The starting design was an 83-residue helical minibinder set against a fungal NADP-dependent oxidoreductase domain-containing protein.

Target sequence: MSTASLPTPLPTKPLGTDGPIVPAMAVGMMSLGGAYGPGGDDPSRLAFLDALYAIGARHWDNADIYGDSEDLVGKWITANPEKRKDVFLTTKFGFTGTITTRALNSDPAYVKEACARSLERLKTDYIDLYYCHRVDGKTPIEETVKAMVELKNQGKIKYIGLSEVTASTIRRAHAVHPITALQIEYSPWALDIETISGPGAGPPSILDTCKELGIAVVAYSPLGRGFLTGAIKSPADVAGDWRKMLPRFQPENFDKNFELVRKIEEIARSKGVTPSQLVLAFLLAQWDGVHPLFGTKSVDRAEENLAALSVKLTDDEIRAVRKACDDCVITGSRYPEGATLLLLGETPELKKA

Starting binder sequence: MRVTLEELKEFYSEEDAEAIYDALMDFKDKYADSDDGVAQFKAFAKLFQFIKDRIGPENAMHPLLVAAQDFGVLELYSDFFHF

All structures and binding effects here were predicted rather than measured, and could be mistaken.

The binder's first and fourth helices lay against the target loop running from F95 to A103, while its third helix rested on target W242 and M245. Its fifth helix ran past target M30, S31 and Y66, and its tail reached target I65, F95 and R225. Each variant was compared with the parent sequence, meaning the best design up to that point.

## Variant 1: P63V

Binder P63, in the fourth helix, touched target I99. The P63V variant's predicted affinity for the target increased greatly, and it became the parent sequence. The valine made no stable target contact, although binder F83 now reached target H133. The contacts hardly explain so large a gain; removing a proline may have let the helix form more regularly.

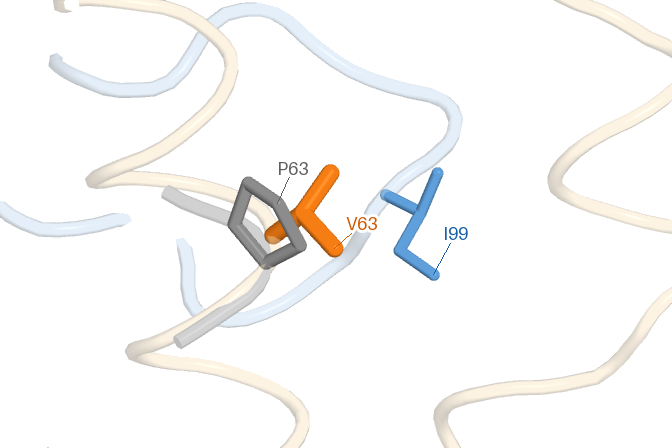
P63V beside target I99, with the old side chain in gray, the new one in orange and the target in blue. Here and below, any dashes link polar atoms that lie close in one sampled model; some don't hold up in repeat predictions, and the text doesn't count them.

## Variant 2: F41W

Binder F41, in the third helix, sat against target W242 and L246. With F41W in the binder, predicted binding worsened, and the parent sequence stood. The tryptophan kept both neighbours and added target M245, so the loss came despite extra contact. Perhaps the larger ring fitted this hydrophobic patch only with some strain.

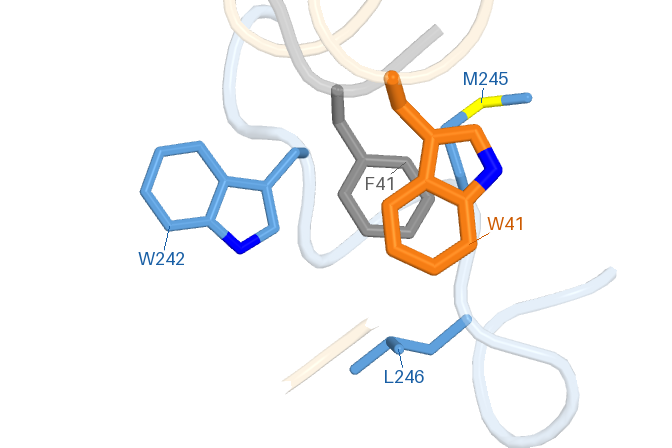
F41W with target W242, M245 and L246.

## Variant 3: F83H

The binder's terminal residue, F83, lay among target I65, F95 and H133. Grafting F83H onto the parent sequence greatly loosened its modelled grip, and the substitution was dropped. The histidine left those neighbours and hydrogen-bonded to target R225, while binder H82 lost its hydrogen bond to target E185. A polar ring was probably a poor match for the largely hydrophobic site that phenylalanine had occupied.

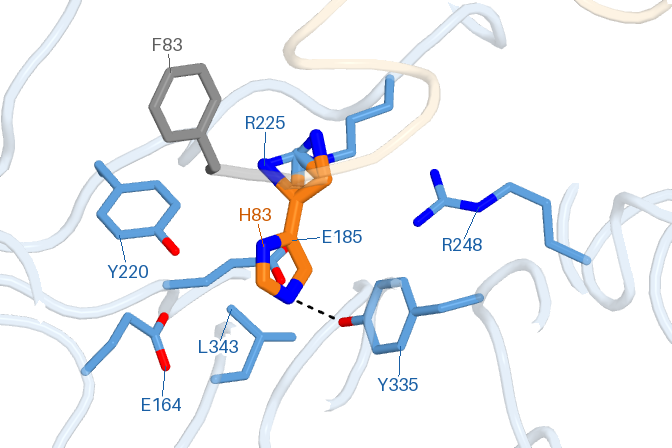
F83H, with the old binder overlaid on the new pose, among target residues including E185, Y220, R225 and Y335.

## Variant 4: F71V

Binder F71, in the fourth helix, had no persistent contact with the target. F71V was predicted to destabilize the complex and was not kept. The valine made no lasting contact either, so the interface offered no explanation. The phenylalanine may have supported the binder's own fold in a way the smaller side chain could not.

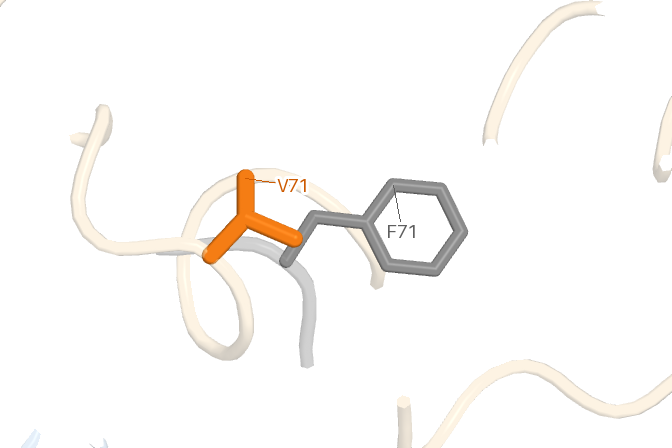
F71V, with no target residue near enough to be drawn.

## Variant 5: D79Y

Binder D79, in the fifth helix, only grazed target R225. The D79Y variant's computed affinity decreased, so aspartate stayed. The tyrosine leaned on target R225 and W242, but binder H82 lost its packing against R225 and its hydrogen bond to target E185. The bulky ring may have disturbed the tail, and removing a negative charge near an arginine could also have cost something.

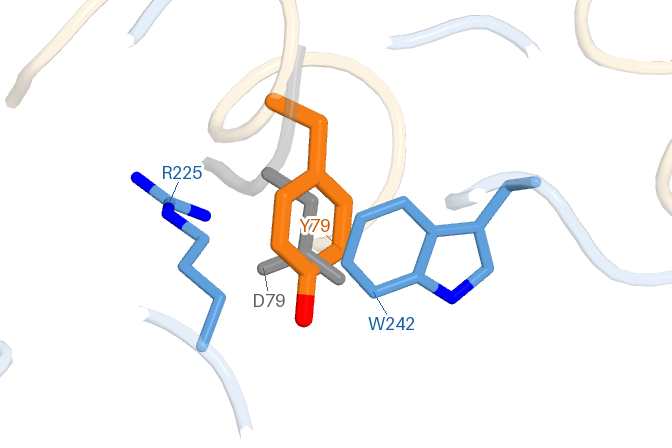
D79Y with target R225 and W242.

## Variant 6: H82P + F83I

Binder H82 hydrogen-bonded to target E185 and R225 and touched Y335, while binder F83 contacted target I65, F95 and H133. With H82P + F83I, predicted binding improved greatly, and both substitutions entered the parent sequence.

The proline nestled against target Y220 and Y335, and its backbone hydrogen-bonded to target R134. The isoleucine sat among target M30, I65, Y66 and F95, with hydrogen bonds from its backbone to target Y66 and H133. The backbone of binder D79 also gained a bond to target R248. Plausibly, a stiffer tail with a branched hydrophobic end filled the site while presenting its main chain to polar partners. Neither substitution was tested alone, so the credit belongs to the pair.

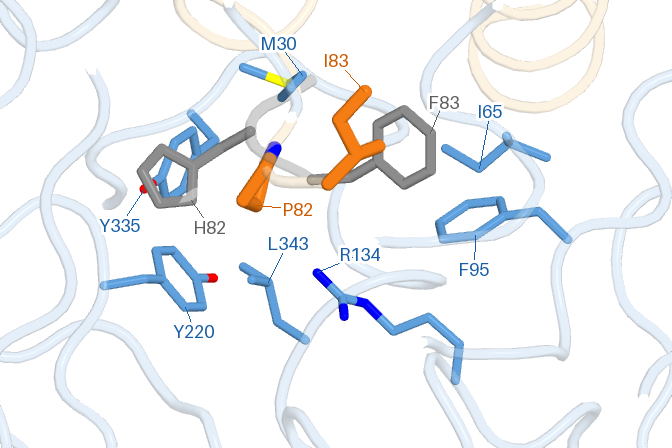
H82P + F83I with target residues including M30, I65, F95, R134, Y220 and Y335.

## Variant 7: P57E

Binder P57, in the fourth helix, rested on target E337. Adding P57E to the parent sequence left its predicted grip about the same, and it was not carried forward. The glutamate contacted target G338 and hydrogen-bonded to its backbone, and binder M61 reached target A339. The new hydrogen bond may have done little more than replace one with water.

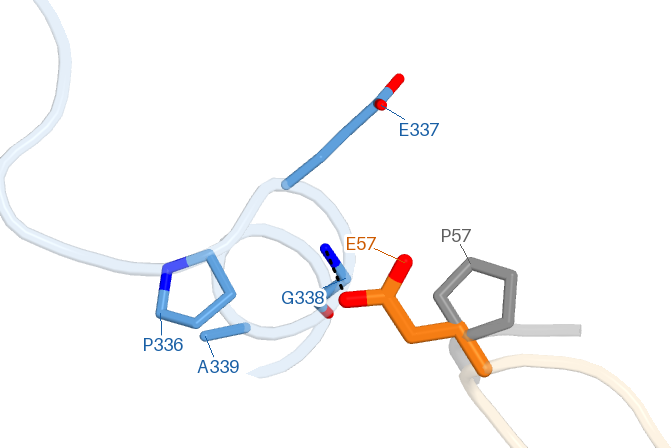
P57E beside target P336, E337, G338 and A339.

## Variant 8: F11V

Binder F11, in the first helix, lay across target I99, T100 and T101. F11V stabilized the modelled complex and joined the parent sequence. The valine kept I99 and T100 but gave up T101. Around it, binder V3 now met target I99, and binder E7 and E10 met target T100. The smaller side chain probably let this end of the binder settle closer to the loop.

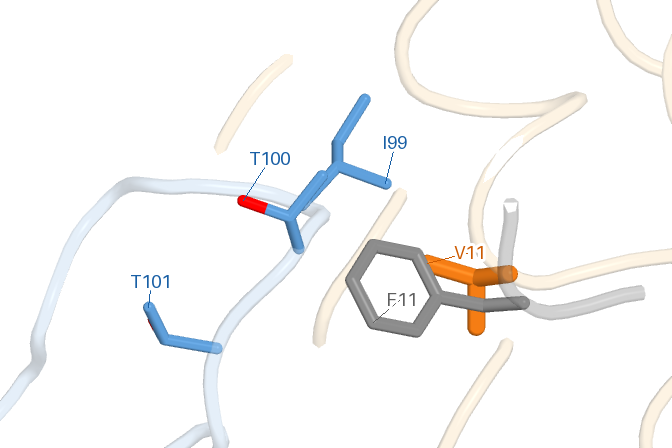
F11V against target I99, T100 and T101.

## Variant 9: I83V

Binder I83 touched target M30, I65, Y66 and F95. The I83V variant's expected affinity was essentially maintained, and isoleucine stayed. Valine no longer packed against M30 or Y66, but retained I65, F95 and the hydrogen bonds from its backbone to target Y66 and H133. Those shared interactions seemed to matter more than isoleucine's extra carbon.

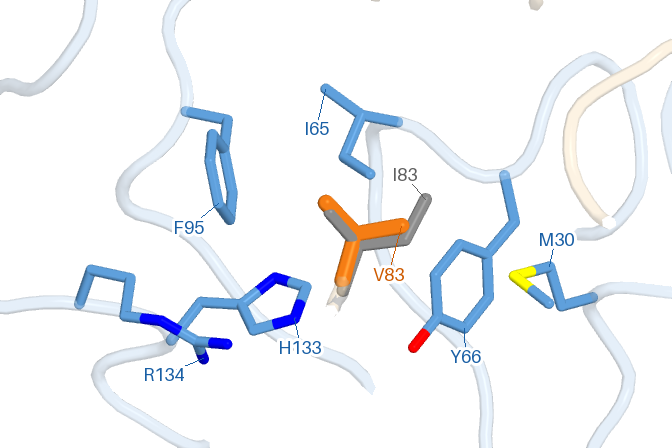
I83V with target M30, I65, Y66, F95, H133 and R134.

## Variant 10: A32W + Q49I

Binder A32, in a loop, brushed target P38, and binder Q49, in the third helix, touched target M245. With A32W + Q49I, predicted binding held steady, and neither was kept. The tryptophan only skimmed target A35, while the isoleucine contacted target W242 and M245. Binder K42 gained a hydrogen bond to the backbone of target D237, and binder K52 lost its salt bridge to target E337. These changes may have been minor, or may have cancelled.

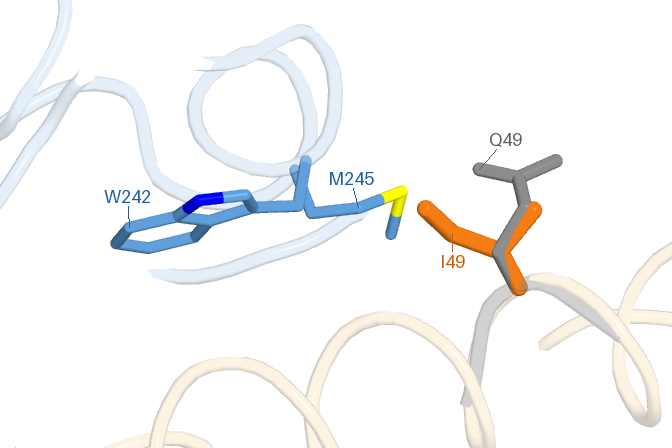
The Q49I substitution with target W242 and M245.

## Variant 11: E7Y + S78W

Binder E7, in the first helix, touched target I99 and T100. Binder S78, in the fifth, sat against target M30, its backbone hydrogen-bonded to target R225. Grafting E7Y + S78W onto the parent sequence loosened its computed grip, and the pair was set aside.

The tyrosine kept the glutamate's neighbours, while the tryptophan spread over target M30, G33 and Y66 without the bond to R225. The whole binder shifted, and its V11 came off target I99. Crowding at position 78 is a reasonable suspect, though the substitutions were not separated.

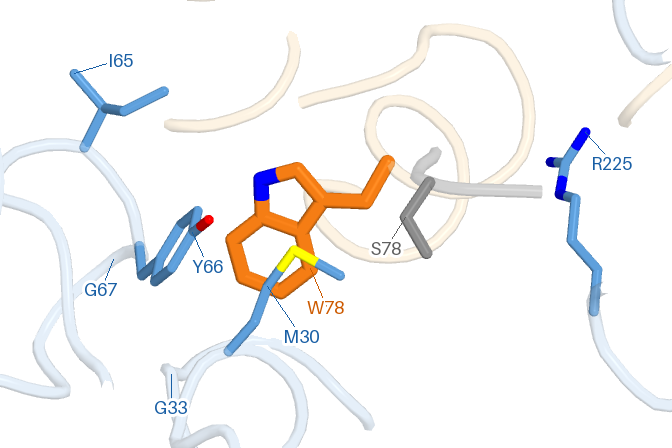
The S78W substitution with target residues including M30, G33, Y66 and R225.

## Variant 12: P57E

In the parent sequence, now carrying F11V, binder P57 touched target E337 and G338. P57E left the predicted stability of the complex about unchanged, and proline stayed. The glutamate again hydrogen-bonded to the backbone of target G338. Meanwhile, binder F48 and F80 parted from target P336, and binder K52 lost its salt bridge to target E337, possibly offsetting any benefit.

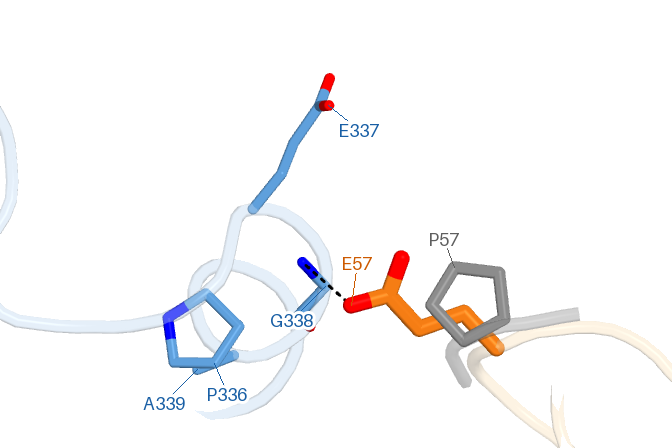
P57E with target residues P336 to A339.

## Variant 13: Q49A

Binder Q49 lay against target M245. The Q49A variant's predicted affinity was maintained, and the parent sequence remained as it was. Alanine still reached M245, although the salt bridge between binder K52 and target E337 was again absent. Together with the variant containing Q49I, this suggested that position 49 asked little of its side chain.

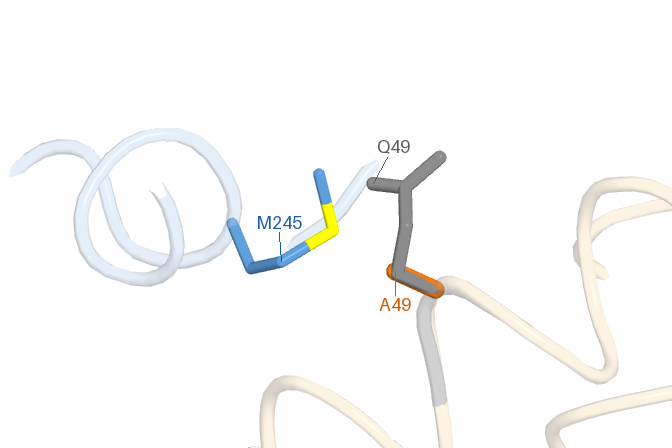
Q49A beside target M245.

## Variant 14: L74G + E75M

In the binder's fifth helix, L74 contacted target M30 and Y66, and E75 hydrogen-bonded to target S31. With L74G + E75M, predicted binding worsened sharply, and the pair was discarded. The glycine made only glancing contact with target M30 and R225, as did the methionine with target T229, and binder S78 also lost M30. Lost hydrophobic packing, a lost hydrogen bond and a glycine within a helix could all have contributed, in unknown shares.

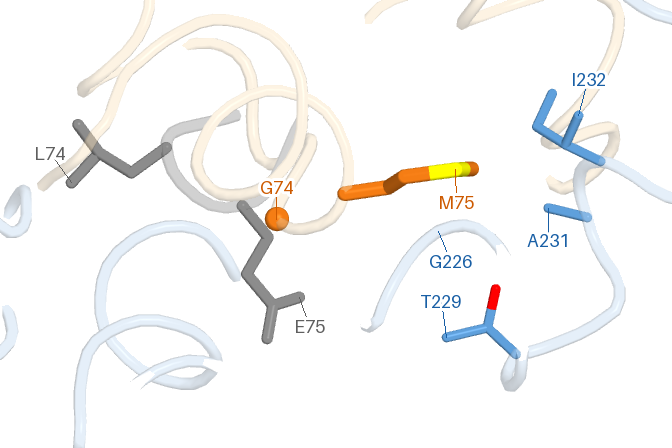
L74G + E75M, with the old binder overlaid on the new pose, near target G226, T229, A231 and I232.

## The best design and what the target wants

The best design carried F11V + P63V + H82P + F83I. It was predicted to bind far better than the start, with a confidently modelled interface.

Final binder sequence: MRVTLEELKEVYSEEDAEAIYDALMDFKDKYADSDDGVAQFKAFAKLFQFIKDRIGPENAMHVLLVAAQDFGVLELYSDFFPI

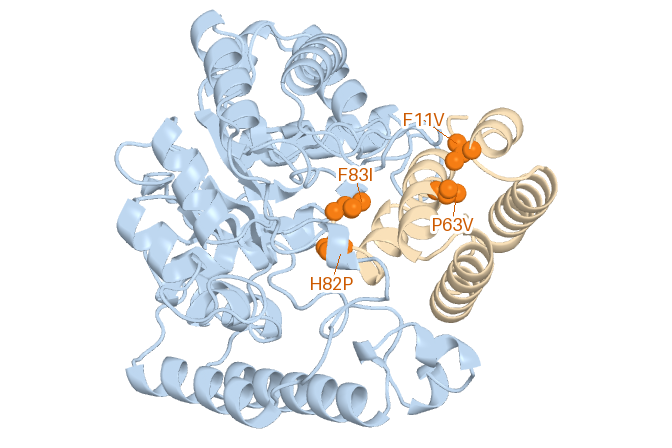
The whole final complex, with the target in pale blue, the binder in pale orange and side chains that differ from the start as orange spheres.

The predictions favored a binder that filled the hydrophobic site formed by target M30, I65, Y66 and F95. That meant isoleucine or valine at binder position 83, following proline at 82, with the tail's backbone hydrogen-bonded to target Y66, H133 and R134. Alongside, they favored keeping the binder's hydrophobic L74 and hydrogen-bonding E75 together. Near the target's I99 loop, they preferred valine to phenylalanine at binder position 11, and valine to proline at 63. Phenylalanine was preferred at binder position 41, against target W242 and L246, and at 71, despite its lack of target contact.

Binder positions 49 and 57 appeared tolerant of the substitutions tried. The changes to avoid, by these predictions, were a polar histidine at 83, a small valine at 71, the L74G + E75M pair, and larger aromatics at 41, at 79, or at 7 and 78 together, where added bulk made new contacts yet weakened predicted binding.